# Designing a minibinder for a Streptomyces N-acetyltransferase domain

A proline, flanked by a glutamate and an alanine, sits in a loop of our target, an N-acetyltransferase domain-containing protein from Streptomyces.

Target: MSEIEIRDDRAAGRLEAFSGDEVVGHIEYFVLDSPAQALVPVHTIVEPAHEGKGIAGSLARELYAIAEREGTVVAPLCPYVTKWAERHPDEAPAADPALLRAAKEWLAAHPGRF

Starting 64-residue binder: MLAFYRENPEEIVAYFVEIFGMSEEDARRRLERVLAAGRDYEAARRNDRDAGQSYQDFKAALEP

A model of the two together, with the target as the first chain:
Amino acid sequence: MSEIEIRDDRAAGRLEAFSGDEVVGHIEYFVLDSPAQALVPVHTIVEPAHEGKGIAGSLARELYAIAEREGTVVAPLCPYVTKWAERHPDEAPAADPALLRAAKEWLAAHPGRF
Amino acid sequence: MLAFYRENPEEIVAYFVEIFGMSEEDARRRLERVLAAGRDYEAARRNDRDAGQSYQDFKAALEP
């Protein structure tokens, strides 16, 4: 049975999906502190050999679950997470436009971060 | 993710432009390389050829 475990490496800003000991996909994110605390996914990758297994969707779902447990929100800049959230409004509350603007401004101020 | 890139090309181009600072022309060229490398990988896998190099080419095309 192929089991996917998802682990949050907060210090590195990576949410990683594991198949056994192998990382098969991840979301890279940063934490925004103003105007509100938010997780900001920027980049989603699934190893091509593992496509079709729902890994990217599982990563997106877990990111939103983490935010809920921490009392924060998600402000997605990654196109996959943005589209996933549109399809799952009951699990993925819409981000405040001001928060999305702040996330984009932060990223522009930190070139090379991703 | 290859299916996502194929189904959402304008969103991916905008992402390359906005997040990685590419010109629109360069962003479209990058997307074309990603899709081409992805097709090569899928073909190598289906034909029981050495997919290792095609996989590395696909991964490299995703990087800025």

All structures and binding effects here are computed predictions, not measurements. Each mutant is made from, and compared with, the best design so far, called the template. Residues belong to the binder unless identified as the target's.

## The first and fourth helices

Q: Is the Ala3Gly mutant predicted to bind the target worse?

A: No, about equally. The starting design has no reliable bound position. In the mutant, Gly3 hydrogen-bonds to target Glu51 through its backbone, which requires no particular side chain and brings no evident advantage. The starting design remains the template.

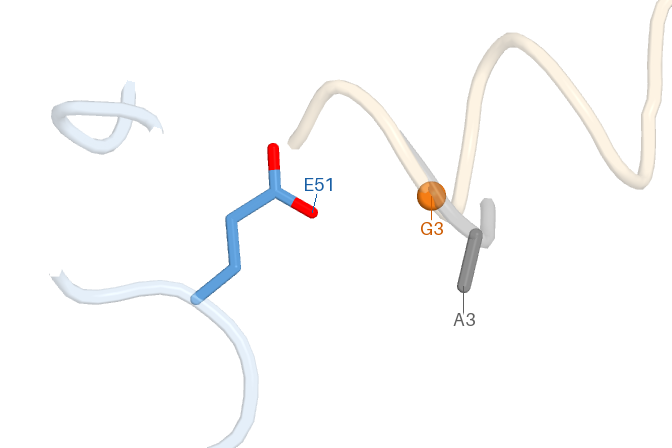
Ala3Gly near target Glu51, with the old side chain gray, the new residue orange and the target blue. The close-ups each come from a single predicted structure, whose polar contacts are dashed; the text follows the consensus of the predictions, so the two can differ.

Q: Could you check whether Leu62Met gives the target a stronger predicted partner?

A: Yes, a stronger partner, and it becomes the template. The binder now adopts a defined pose. Met62 itself makes no consistent contact with the target, however, so its contacts do not explain the improvement.

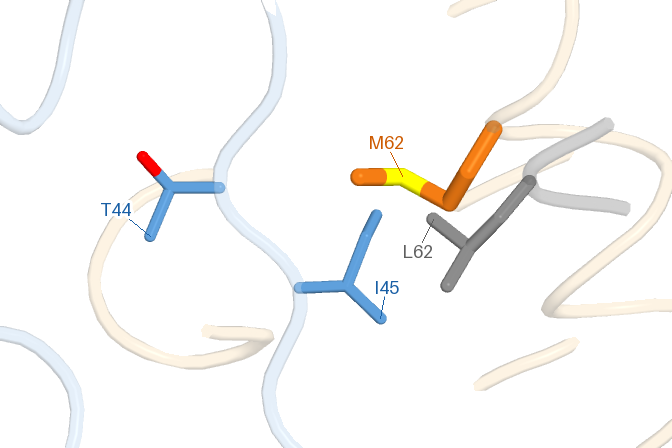
Leu62Met with target Thr44 and Ile45.

Q: Quick check on Phe58Tyr: predicted gain, loss, or wash?

A: Wash. Either ring rests on target Pro48, so the added hydroxyl appears to contribute little. Elsewhere, Phe20 loses contact with target His43. The template keeps Phe58.

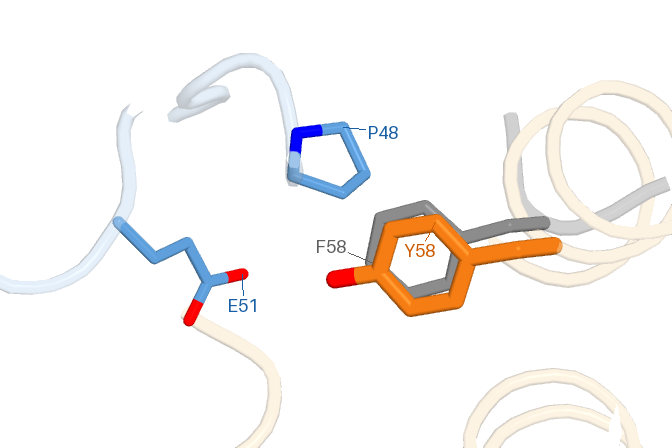
Phe58Tyr with target Pro48 and Glu51.

## Across the binding face and the chain ends

Q: Is Phe4Ala/Glu18Asp/Tyr41Arg/Tyr55Arg expected to bind worse?

A: Yes, worse, and it is dropped. In the template, Phe4 lies against target Pro79, Tyr80 and Lys83, and Glu18 forms a salt bridge with target Lys104. Tyr41 and Tyr55 both meet target Pro48, hydrogen-bonding to the target's Ala49 backbone and Glu47, respectively. The mutant has no dependable pose. Removing so much aromatic surface is a plausible cause, but no single mutation can be blamed.

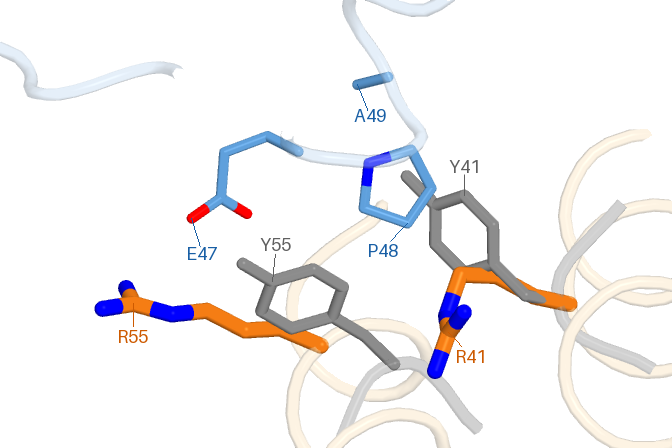
Tyr55Arg and Tyr41Arg, laid onto the template's pose, with target Glu47, Pro48 and Ala49.

Q: Does Met1Thr/Phe20Trp/Tyr55Ile/Pro64Tyr give the target a stronger partner in the model?

A: No, an equivalent one, so the template stands. The larger Trp20 extends beyond target His43 to target Val42, Leu107 and Phe114, and the Ala3 backbone bonds to target Glu51. Against that, Thr1 retains only target Val46 from methionine's broad footprint, Ile55 merely grazes target Glu47, and Tyr64 loses proline's contact with target His43. Gains and losses may cancel.

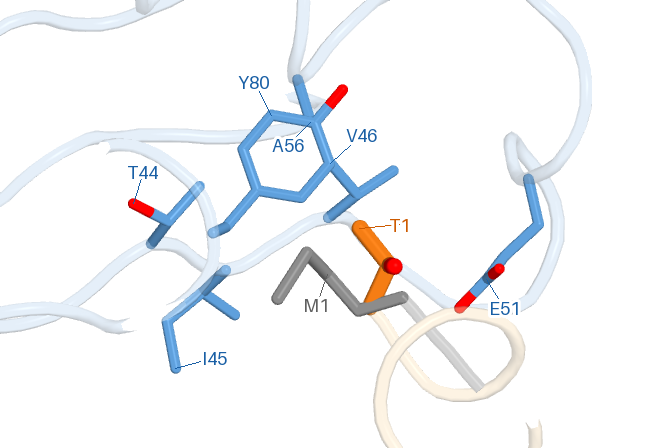
Met1Thr with target Thr44, Ile45, Val46, Glu51, Ala56 and Tyr80.

Q: Glu63Arg: predicted gain, loss, or wash?

A: A large gain, and the new template. Glu63 has no lasting contact, whereas Arg63 forms a salt bridge with target Glu28 and lies along target His43 and Ile45. Arginine probably suits this strand surface because it offers both a complementary charge and a long stem for packing. Asn8, Tyr41 and Lys59 also gain contacts with target Lys83, Ala49 and Ile45, respectively, although Tyr55 loses its hydrogen bond to target Glu47.

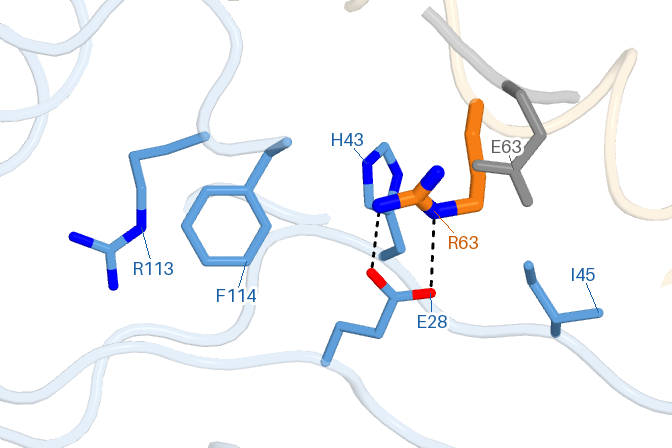
Glu63Arg with target Glu28, His43, Ile45, Arg113 and Phe114.

## In and around the fourth helix, and back to the first

Q: Is the Gly52Arg mutant predicted to bind worse?

A: No, about equally. Neither glycine nor arginine engages the target from this spot in the fourth helix, so the new charge finds no partner across the interface. The template is unchanged.

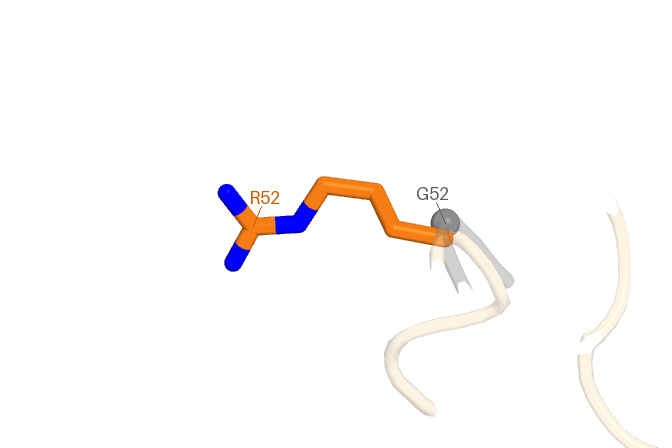
Gly52Arg, with no target residue close enough to draw.

Q: Could you check whether Ser54Leu/Phe58Tyr makes a stronger predicted partner?

A: No, an equivalent one, and the pair is set aside. Position 54 has no persistent target contact as serine or leucine, and Tyr58 simply takes over phenylalanine's place against target Pro48.

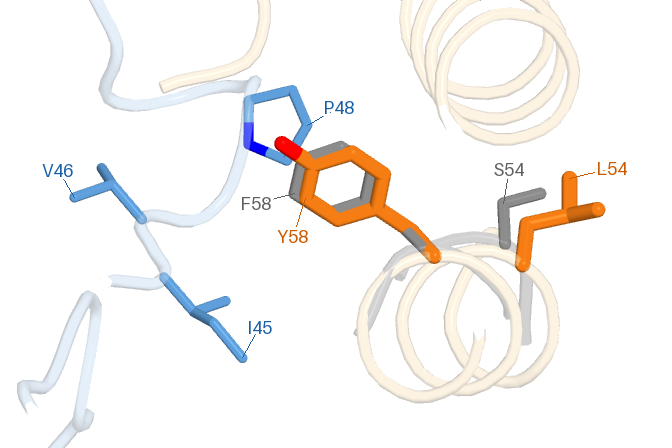
Phe58Tyr and Ser54Leu with target Ile45, Val46 and Pro48.

Q: Quick check on Phe4Gly: computed gain, loss, or wash?

A: A large loss, so Phe4 stays. Glycine removes the ring that meets target Pro79, Tyr80 and Lys83, and the binder no longer settles into a clear pose. That patch probably needs a bulky nonpolar partner, a reading consistent with the earlier mutant containing Phe4Ala. Glycine may also loosen the first helix.

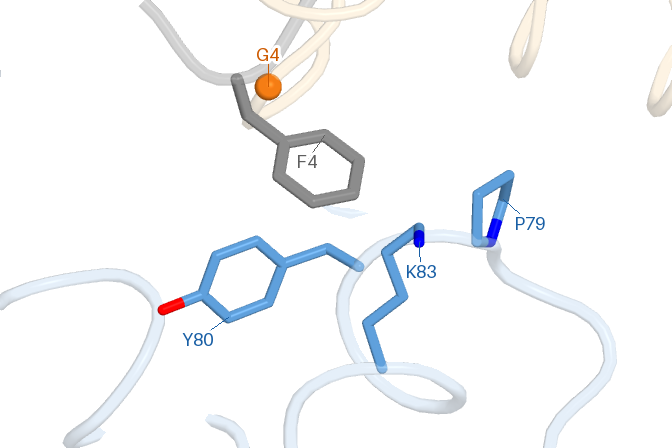
Phe4Gly with target Pro79, Tyr80 and Lys83.

Q: Is Phe58Tyr, alone on the template carrying Arg63, expected to bind worse?

A: No, about equally. The ring still sits on target Pro48. Met1 picks up target Ala56 while Ile12 lets go of target Pro79, with no apparent net benefit. The template stays as it is.

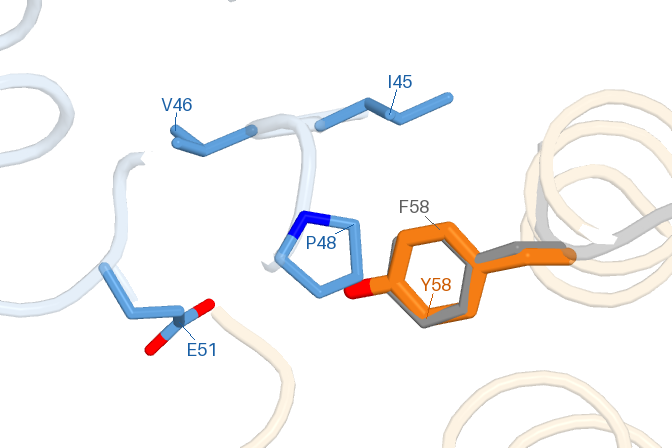
Phe58Tyr with target Ile45, Val46, Pro48 and Glu51.

Q: Does Pro64Ser give the target a stronger predicted partner?

A: No, a weaker one, so Pro64 is retained. Proline only brushes target His43 and Phe114, but serine loses even that, and neighboring Arg63 comes away from target His43. The rigid proline may help position the arginine, which would matter more now than when Pro64Tyr was tried beside Glu63.

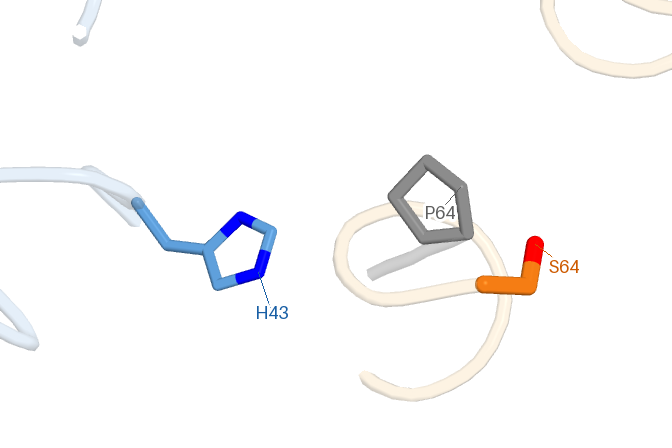
Pro64Ser with target His43.

## The middle helices and neighboring positions

Q: Glu11Leu/Asp48Gly/Arg49Glu/Phe58Tyr: predicted gain, loss, or wash?

A: Gain, and all four mutations enter the template. Position 11 trades a salt bridge with target Lys83 for nonpolar packing against target Pro79 and Lys83. Binder positions 48 and 49 stay out of regular contact, and Tyr58 keeps target Pro48. Met1 gains target Ala56, while Asn8 and Ile12 lose target Lys83 and Pro79, respectively. Leucine is a plausible contributor, since a proline ring and a lysine stem both offer hydrocarbon surface, but no mutant isolates it.

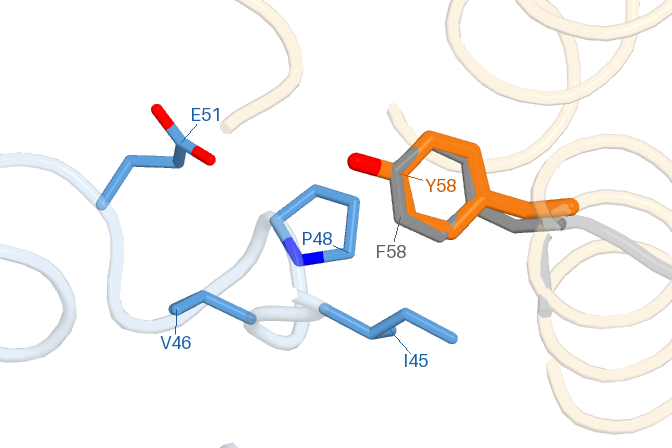
Phe58Tyr beside target Ile45, Val46, Pro48 and Glu51.

Q: Is the Phe20Ile mutant predicted to bind worse?

A: Yes, far worse, and Phe20 stays. Its ring spans target Val42, His43 and Phe114, whereas isoleucine scarcely reaches target His43. Met1, Leu2 and Arg63 also lose some packing. Hydrophobicity alone seems insufficient here: the patch probably needs the reach of an aromatic ring, which fits the earlier tolerance of a mutant containing Trp20.

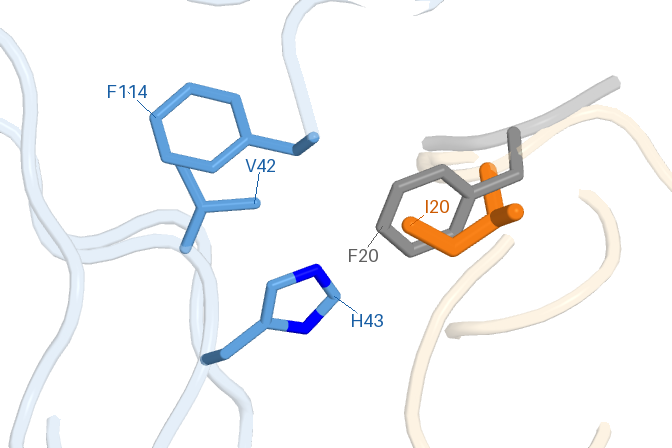
Phe20Ile with target Val42, His43 and Phe114.

Q: Could you check whether Tyr55Ser/Pro64Ile makes a stronger partner in the model?

A: No, a far weaker one, and it is discarded. Tyr55 covers target Glu47 and Pro48, but little Ser55 only skims the proline. Ile64 keeps just a faint contact with target Phe114. Met1 and Leu2 lose packing, and new hydrogen bonds from Tyr41 and Tyr58 apparently cannot compensate. Both positions changed in an earlier, neutral mutant too, so the cost may depend on the replacements and their context.

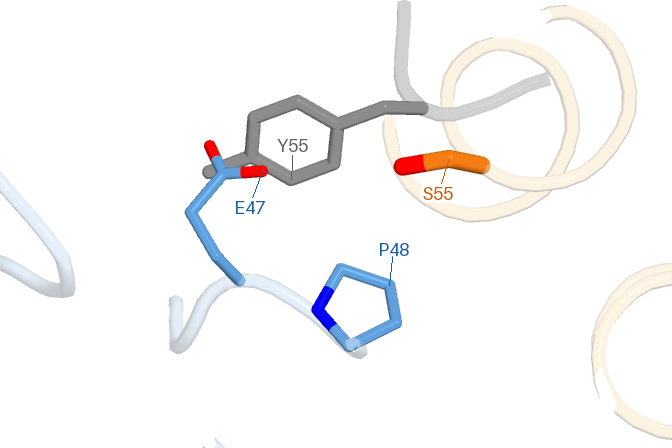
Tyr55Ser with target Glu47 and Pro48.

Q: Quick check on Leu11Asp/Ile19Val/Tyr41Arg/Arg63Pro: predicted gain, loss, or wash?

A: A large loss, and the template stands. Pro63 gives up arginine's salt bridge to target Glu28 and most of its packing. Val19 shifts from target Leu77 and Lys104 to target Leu107. Asp11 pairs with target Lys83 but leaves target Pro79, while Arg41 pairs with target Glu47 but leaves target Ala49. Losing Arg63 probably matters, given its earlier effect alone, though the blame cannot be apportioned. New salt bridges do not guarantee an improvement.

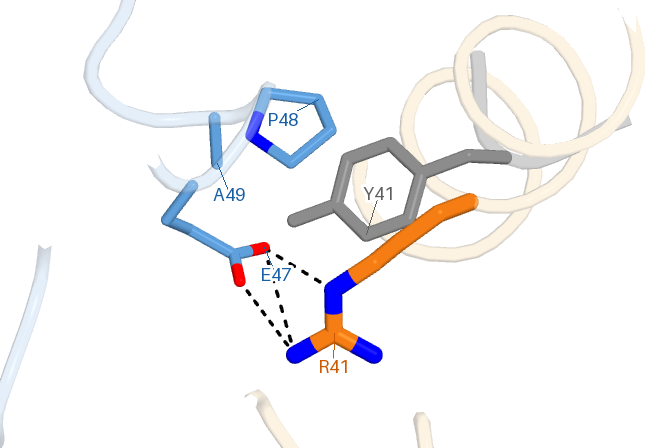
Tyr41Arg with target Glu47, Pro48 and Ala49.

## The approach to the fourth helix

Q: Is the Ala51Pro mutant expected to bind worse?

A: No, about equally. Neither residue holds a contact with the target, and this binder loop seems to accommodate proline's restricted backbone. The template keeps Ala51.

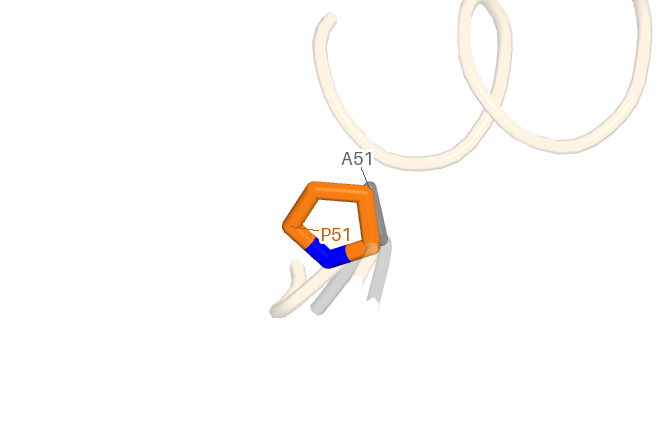
Ala51Pro, with no target residue near enough to show.

Q: Does Gly52Arg/Ser54Leu give the target a stronger predicted partner?

A: Yes, a stronger partner, and both mutations are kept. Neither position engages the target before or after, but Arg45 gains a salt bridge with target Glu47. Arginine and leucine favor helices more than glycine and serine do, so together they may steady the fold. That is only an inference: each appeared in a neutral mutant of an earlier template, and their own contacts explain nothing.

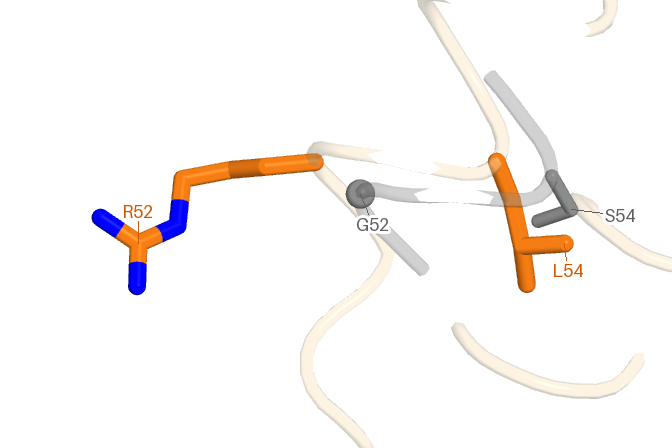
Gly52Arg and Ser54Leu, with no target residue within drawing range.

## The whole interface

This last mutant is the best design overall, predicted to bind far better than the start. It carries Glu11Leu/Asp48Gly/Arg49Glu/Gly52Arg/Ser54Leu/Phe58Tyr/Leu62Met/Glu63Arg.

Final binder: MLAFYRENPELIVAYFVEIFGMSEEDARRRLERVLAAGRDYEAARRNGEDARQLYQDYKAAMRP

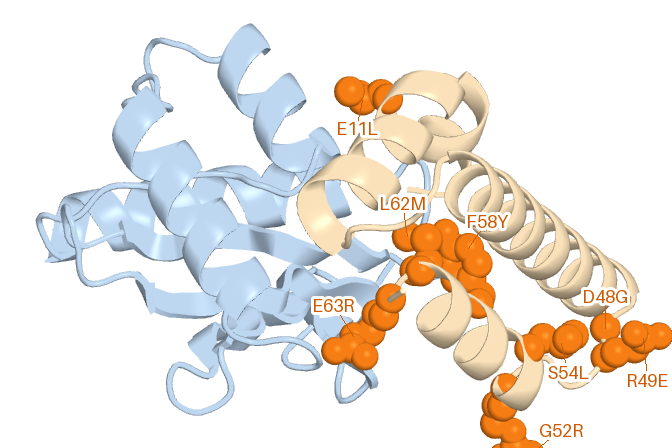
The final complex, with the target pale blue, the binder pale orange and side chains that differ from the start as orange spheres.

The predictions most clearly favor an aromatic ring at position 4 against target Pro79, Tyr80 and Lys83, another at 20 against target Val42, His43 and Phe114, and arginine at 63 beside target Glu28, followed by proline. Methionine is preferred to leucine at 62 and ends up, with Lys59, against target Ile45.

With less direct evidence, they favor leucine at 11 and tyrosines at 41 and 55, which surround target Pro48 together with either phenylalanine or tyrosine at 58. In the final model, the backbone of the first three residues bonds to target Glu51, Tyr15 bonds to target Val42 and His43, Ile19 meets target Leu77 and Lys104, and Arg45 pairs with target Glu47. Helix-forming residues at 52 and 54 may help indirectly.

The predictions disfavor shrinking the rings at 4 and 20, putting serine at 64, and combinations that sacrifice established packing, even when new polar contacts appear in return.